Side-chain swaps in a nanobody designed against ThiS

The target is the sulfur carrier protein ThiS from Vibrio caribbeanicus: MTLEKHLSSRVSERVDNNTVNILLNGESRQVHQNSSLYTLVKQEKLIDRGVVIAINNQIIPHHQWEQKLMVEGDNISIFQAIAGG

The starting nanobody, numbered sequentially along its chain, is: QVQLVESGGGSVQAGGSLRLSCAASGQTSSITLYGWFRQAPGKEREGVAALVTTIGYTYYADSVKGRFTVSLDNAKNTVYLQMNSLKPEDTALYYCAAAEGGNLTFSPYNEGFYWGQGTQVTVSA

Predicted starting complex, target first:
Amino acid sequence: MTLEKHLSSRVSERVDNNTVNILLNGESRQVHQNSSLYTLVKQEKLIDRGVVIAINNQIIPHHQWEQKLMVEGDNISIFQAIAGG
Amino acid sequence: QVQLVESGGGSVQAGGSLRLSCAASGQTSSITLYGWFRQAPGKEREGVAALVTTIGYTYYADSVKGRFTVSLDNAKNTVYLQMNSLKPEDTALYYCAAAEGGNLTFSPYNEGFYWGQGTQVTVSA
């Protein structure tokens, strides 16, 4: 004896905007779903010496930037040293 | 507001060592970047060493790598610069700087820095 029942739960709709929200140096930012740290660095024009990136307070080595995908809620910190004179 | 007071400067012969201290007070829990800068007579202020408090990352200018070490005592809210193998060209007025929040730019022109008044280091040949 099996009765059909109505579930009140909802199936998540498909991704509506293909973006995720991150925090970059304390500021909210939207990035394309499946974007890597390398893509972020290129968009910020930061591909040079003296840049260090951490996600959720863990440093991500430069050689991992191409493979490290950003996910919803990532807290990203970028340290930059700018020589004076 | 954050206040910074440097100490530990002085005169030393080349090859000697000094340890600078920078005591931070005020709303120090918001500090995410400490830095040491220096300025010699007739030169522009330059970055020496930095420490990002949230991740423990340390940065050193090429001219001081292997000789200087920056560290932080969280219990005392005091950042240190251990200076070894000192050279006459290290002679300068040394400044402590601190920035809050997401301001992680280590530059003498960072307008978000709080600055100490400086401590003199003189290295004689």

Every structure and every effect on binding described here comes from computation, with no experiment behind it.

The first design swaps the binder's Ile55 to Leu and Thr105 to Val, and is probably a better binder than the start. In CDR2, Leu55 keeps isoleucine's contacts with target Ala54 and Asn57 but loses Ile59. In CDR3, Val105 rests against target Ile82 as threonine did, and replacing a hydroxyl with a methyl may suit that nonpolar neighbour. Neither swap can be credited alone, and both enter the running best.

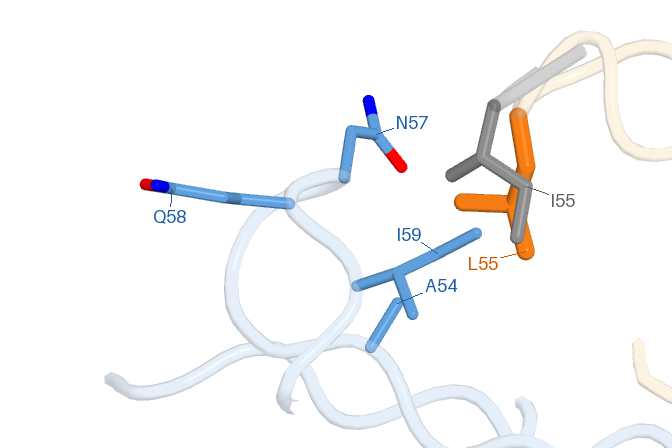
Ile55 to Leu beside target Ala54, Asn57 and Ile59, with the old side chain gray, the new one orange and target residues blue. Here and below, any dashes link polar atoms that lie close in one sampled model; the text follows the consensus of the predictions, so the two can differ.

Swapping Leu55 to Lys leaves the predicted hold on the target far looser than that of the running best. Leucine lies against target Ala54 and Asn57, whereas the lysine design cannot be placed with confidence. A charged amine is presumably costly to shield from water here. Leu55 stays.

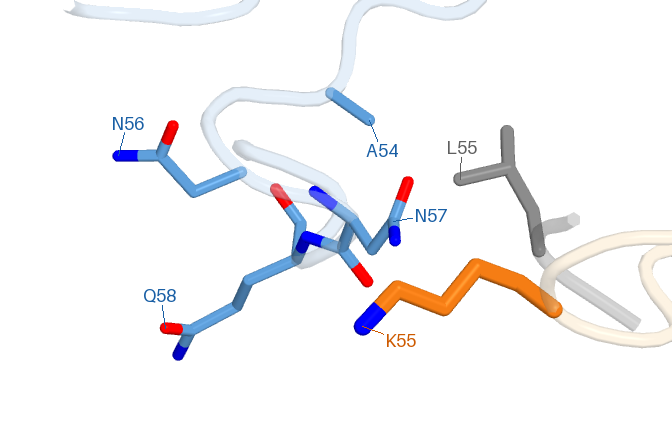
Leu55 to Lys, overlaid on the earlier pose, near target Ala54 and Asn57.

With Leu104 changed to Ser, modelled binding moves sharply downward. This CDR3 leucine contacts target Ile78 and Phe79 while its backbone hydrogen-bonds to that of Gln80. Serine could in principle keep the backbone bond, yet no reliable complex emerges, which suggests that the bond needs nonpolar packing beside it. The swap is dropped.

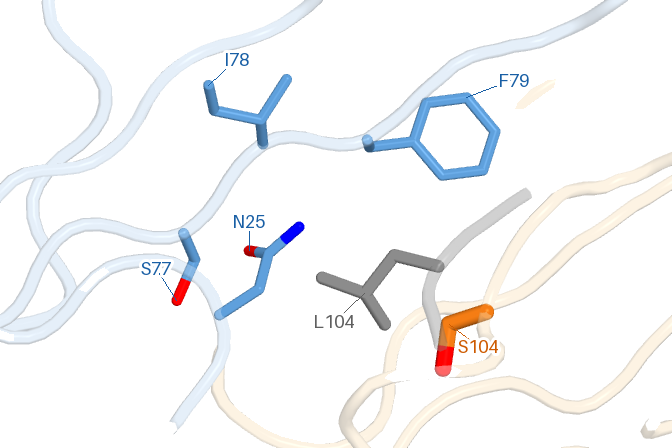
Leu104 to Ser, overlaid on the earlier pose, near target Ile78 and Phe79.

Changing Gly102 to Lys together with Phe106 to Ser probably brings a large loss in affinity. In the running best, Gly102 only grazes target Asn25, while Phe106 lies against Phe79 and makes backbone hydrogen bonds with Gln80 and Ile82. The new pose is uncertain. Removing the aromatic ring and adding a long charged chain could each do harm, and neither swap is kept.

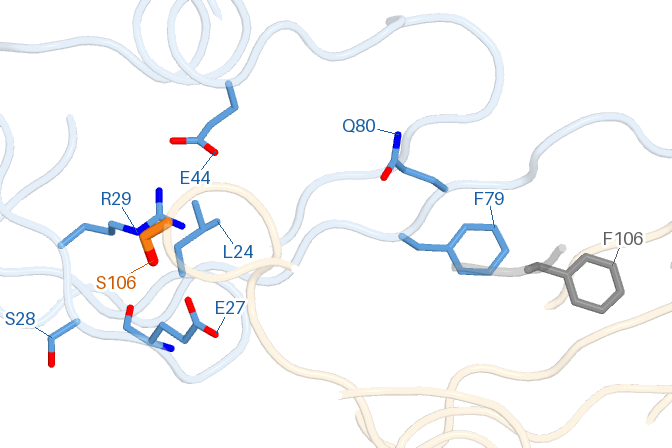
Phe106 to Ser, overlaid on the earlier pose, with target residues including Phe79 and Gln80.

Against the target, the Thr54 to Tyr design is predicted to perform better than the running best. Threonine at this CDR2 position scarcely reaches target Asn57, whereas tyrosine both packs against and hydrogen-bonds to target Ser77. The longer side chain, with its hydroxyl at the tip, apparently spans a gap that threonine cannot. Tyr54 joins Leu55 and Val105 in the running best.

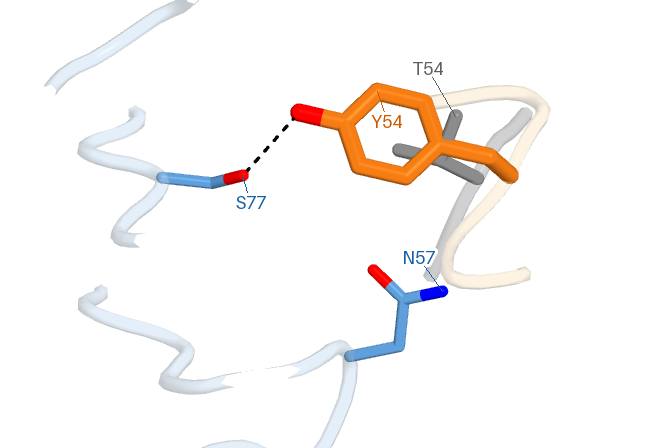
Thr54 to Tyr with target Asn57 and Ser77.

The binder bearing Phe106 to Tyr is expected to stick much less well than the running best. Phenylalanine sits against target Phe79 and Ala81, with its backbone bonded to Gln80 and Ile82, and the tyrosine design has no dependable pose. Since the only addition is a hydroxyl, the site may lack either room or a polar partner at the ring's tip. Phe106 is retained.

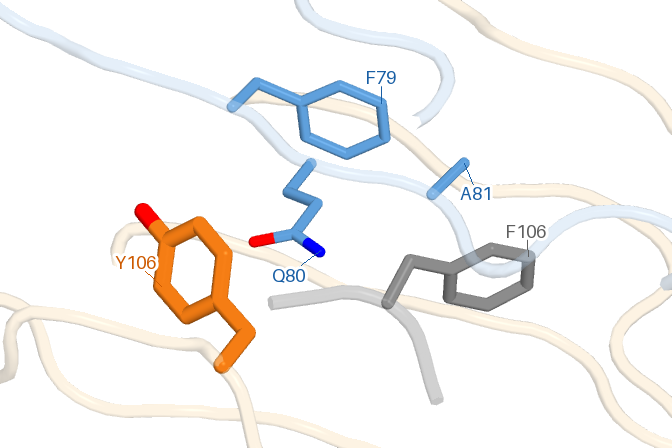
Phe106 to Tyr, overlaid on the earlier pose, near target Phe79, Gln80 and Ala81.

The next design pairs Tyr59 to Thr with Phe106 to Ile, and is probably a far worse binder. The original rings, from CDR2 and CDR3 respectively, both contact target Phe79 and Ala81. Their shorter, branched replacements plausibly cannot cover that surface, though the binding geometry becomes uncertain and the loss cannot be divided between them. Both rings stay.

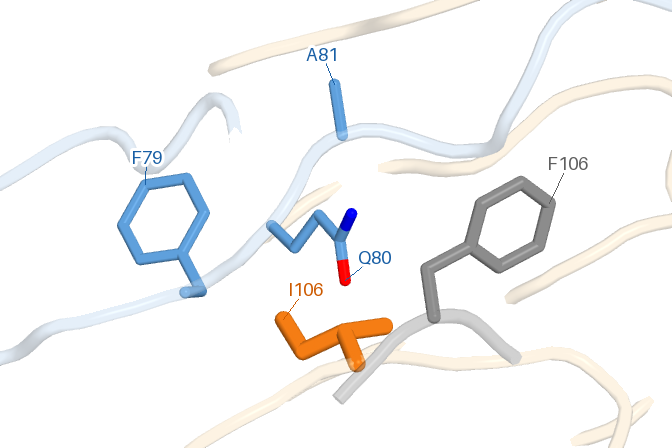
Phe106 to Ile near target Phe79, Gln80 and Ala81.

Swapping Leu104 to Met and Phe106 to Gly greatly loosens the computed hold on the target. The original residues together contact target Ile78, Phe79 and Ala81 and pair their backbones with Gln80 and Ile82, and no credible arrangement replaces this. Glycine removes the ring and makes the loop more flexible, which may suffice to explain the result, so methionine cannot be judged separately. Neither is adopted.

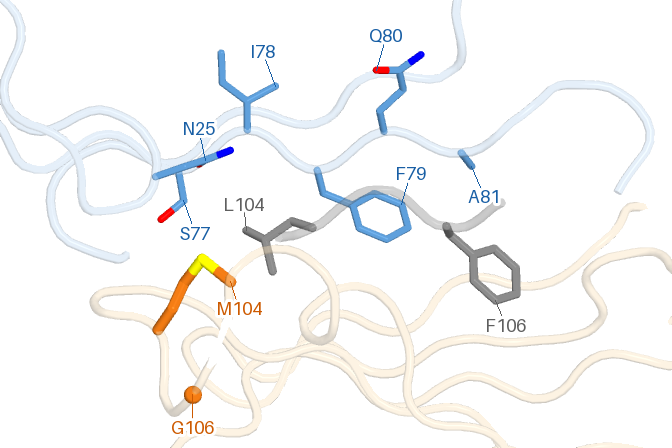
Leu104 to Met and Phe106 to Gly, overlaid on the earlier pose, along target Ser77 to Ala81.

After Ser107 to Asp, modelled binding falls far below the running best. The small, neutral serine in CDR3 touches target Ile82, while the aspartate design settles into no trustworthy pose. A carboxylate beside a hydrocarbon side chain would lose water without gaining a partner, which is a likely source of the penalty. Ser107 remains.

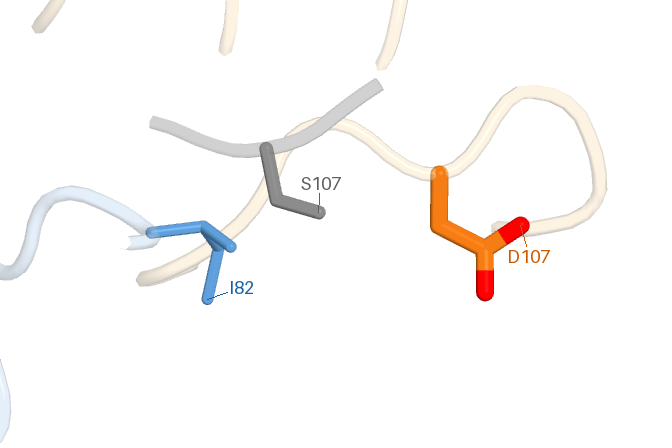
Ser107 to Asp, overlaid on the earlier pose, beside target Ile82.

Tyr59 to Trp combined with Val105 to Leu probably makes no real difference to affinity. Trp59 preserves tyrosine's contacts with target Phe79 and Ala81 and adds Ala83. Val105, which in the current model only brushes target Gln80, gives way to a leucine lying against Gln80 and Ile82. The larger side chains seem tolerated as a pair, but their extra contacts bring no evident gain, and the running best is unchanged.

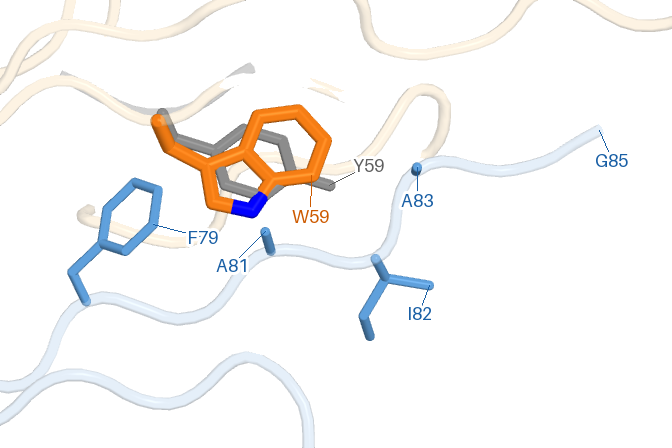
Tyr59 to Trp with target residues including Phe79, Ala81 and Ala83.

The design with Leu55 to Tyr and Tyr59 to Met is predicted to perform far worse than the running best. Leu55 contacts target Ala54 and Asn57, and Tyr59 contacts Phe79 and Ala81, but the new design cannot be positioned reliably. A ring may be too bulky at the first site, or a flexible chain a poor substitute for a ring at the second. Both swaps are set aside.

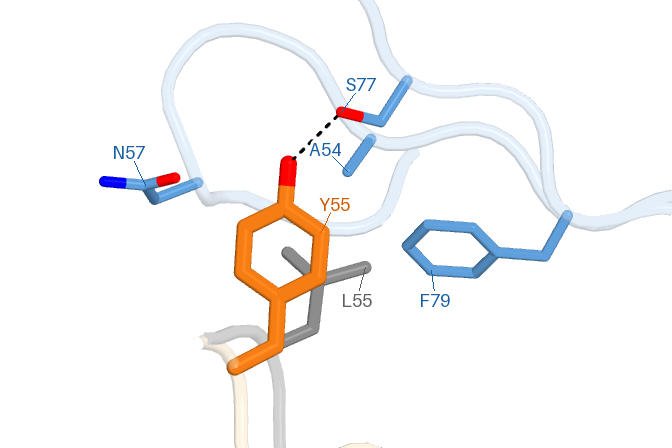
Leu55 to Tyr near target Ala54, Asn57, Ser77 and Phe79.

A binder carrying Leu55 to Ile and Gly102 to Ser is expected to stick far more weakly than the running best. Ile55 keeps target Ala54 and Asn57 and regains Ile59, and the binder's Tyr109 newly touches target Gly85. However, Gly102 has a backbone hydrogen bond to target Asn25 in the running best, and Ser102 merely rests against that residue. The lost bond may outweigh the added contacts, although this pair does not isolate it. Neither swap is carried forward.

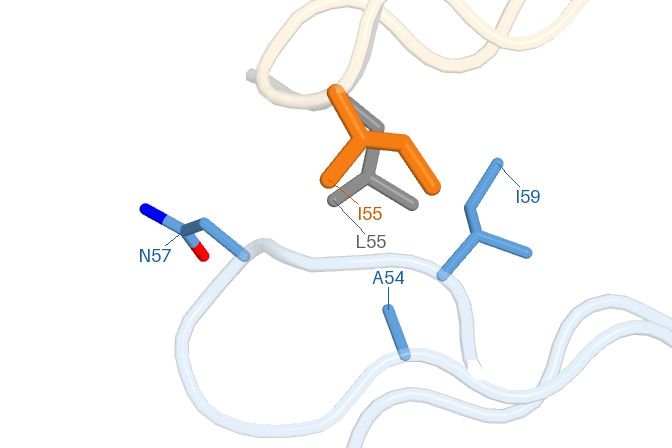
Leu55 to Ile with target Ala54, Asn57 and Ile59.

Changing Tyr57 to Phe along with Ser107 to Arg probably gives a much worse binder. Tyr57, in CDR2, lies against target Val52, Ile59 and Phe79, and Ser107 against Ile82, but the new complex is poorly defined. Phenylalanine preserves the ring, so suspicion falls more readily on arginine, a second charged residue tried beside Ile82. A role for the missing hydroxyl cannot be excluded, and both original residues stay.

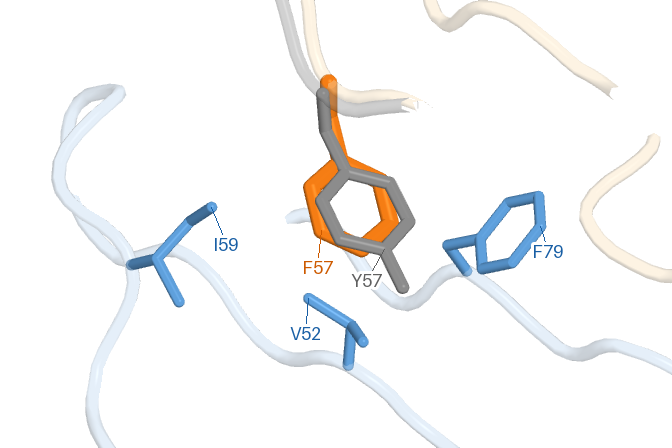
Tyr57 to Phe, overlaid on the earlier pose, near target Val52, Ile59 and Phe79.

Leu33 to Val with Gly102 to Leu leaves the predicted grip much looser. Leu33 is the CDR1 contact with target Phe79, and Gly102 supplies the backbone bond to Asn25. Valine may fall short of the target's ring, and leucine may crowd the asparagine, but with no secure pose these remain conjectures. The pair is discarded.

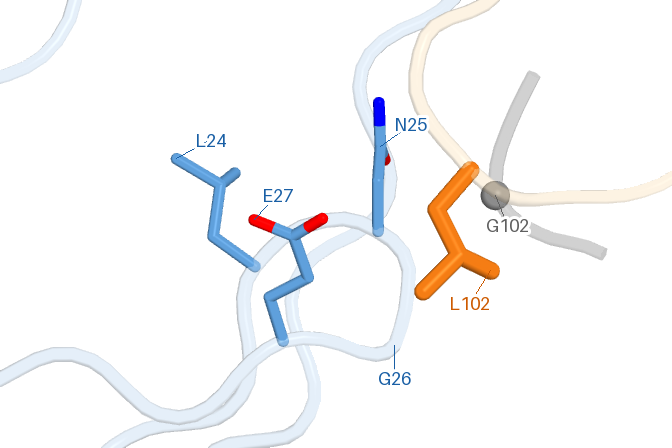
Gly102 to Leu, overlaid on the earlier pose, near target Leu24 to Glu27.

With Tyr57 swapped to Arg, computed binding drops steeply from the running best. Tyrosine covers the hydrophobic patch of target Val52, Ile59 and Phe79, while the arginine design finds no convincing placement. That patch offers nothing to balance a positive charge and probably suits a broad, neutral ring better. Tyr57 is kept.

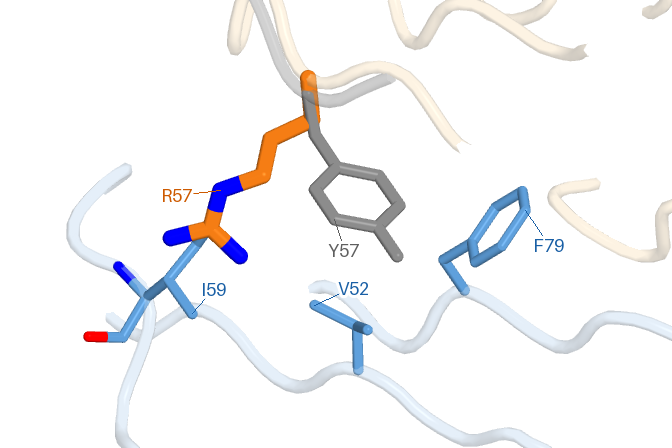
Tyr57 to Arg, overlaid on the earlier pose, near target Val52, Ile59 and Phe79.

Tyr59 to Val together with Leu104 to Ile probably costs a great deal of affinity. Tyr59 contacts target Phe79 and Ala81, and Leu104 contacts Ile78 and Phe79 while bonding to the Gln80 backbone. The modelled pose becomes unreliable even though both replacements are hydrophobic. Reach and shape therefore seem to matter at one or both sites, and neither swap is retained.

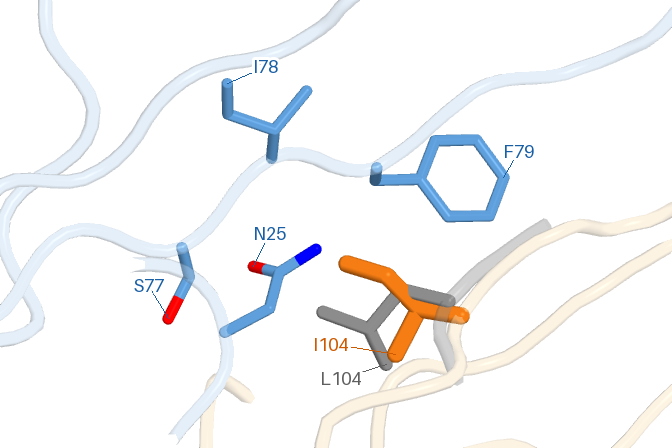
Leu104 to Ile, overlaid on the earlier pose, near target Ile78 and Phe79.

The Gly102 to Ala design is predicted to perform far worse than the running best. Alanine touches target Asn25 but, like serine before it, lacks glycine's backbone hydrogen bond. Here the swap stands alone, so a single methyl group is enough to do the damage, perhaps by crowding the site or disfavoring a backbone conformation open to glycine. This could also account for the other losses involving this position. Gly102 stays.

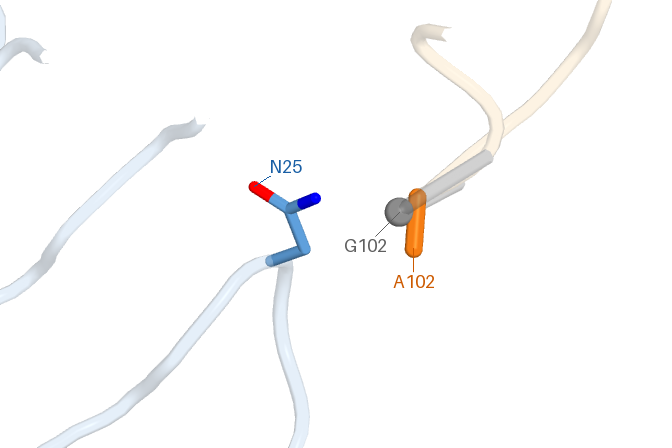
Gly102 to Ala beside target Asn25.

The binder bearing Tyr59 to Arg and Gly102 to Tyr is expected to stick far less well than the running best. It gives up both the ring against target Phe79 and Ala81 and the glycine bonded to Asn25, and its position on the target is uncertain. Given the alanine result, Tyr102 could explain the loss without any contribution from Arg59. Neither swap is kept.

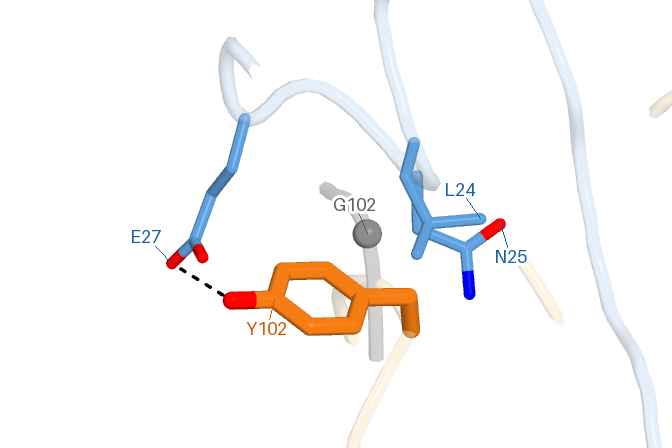
Gly102 to Tyr near target Leu24, Asn25 and Glu27.

The best design overall carries Thr54 to Tyr, Ile55 to Leu and Thr105 to Val. It has a confidently modelled interface and is predicted to bind far better than the start.

Its sequence is: QVQLVESGGGSVQAGGSLRLSCAASGQTSSITLYGWFRQAPGKEREGVAALVTYLGYTYYADSVKGRFTVSLDNAKNTVYLQMNSLKPEDTALYYCAAAEGGNLVFSPYNEGFYWGQGTQVTVSA

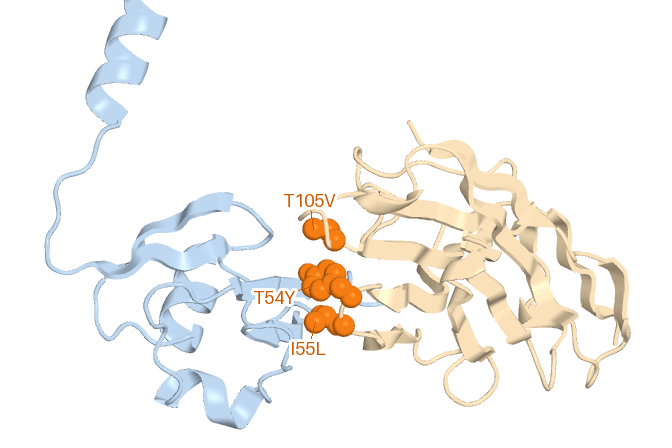
The final complex, with the target pale blue, the binder pale orange and the side chains that differ from the start as orange spheres.

The predictions favor a binder that surrounds target Phe79 with nonpolar and aromatic side chains, here Leu33, Ala50, Val52, Tyr57, Tyr59, Leu104 and Phe106. In CDR3, they favor leucine at 104 and phenylalanine at 106, whose backbones pair with target Gln80 and Ile82, along with glycine at 102 for the bond to Asn25 and a small neutral residue at 107. In CDR2, they favor a tyrosine at 54 that reaches target Ser77, an aliphatic residue at 55 against Ala54 and Asn57, and aromatic rings at 57 and 59. Binder positions 59 and 105 show some latitude, accepting tryptophan and leucine together without predicted gain.

The changes to avoid, on these predictions, are lysine at 55, arginine at 57, aspartate at 107, serine at 104, an added hydroxyl on the ring at 106 and any side chain at 102. Nonaromatic residues at 59 and 106 also look unfavorable, although they appear only in combined swaps.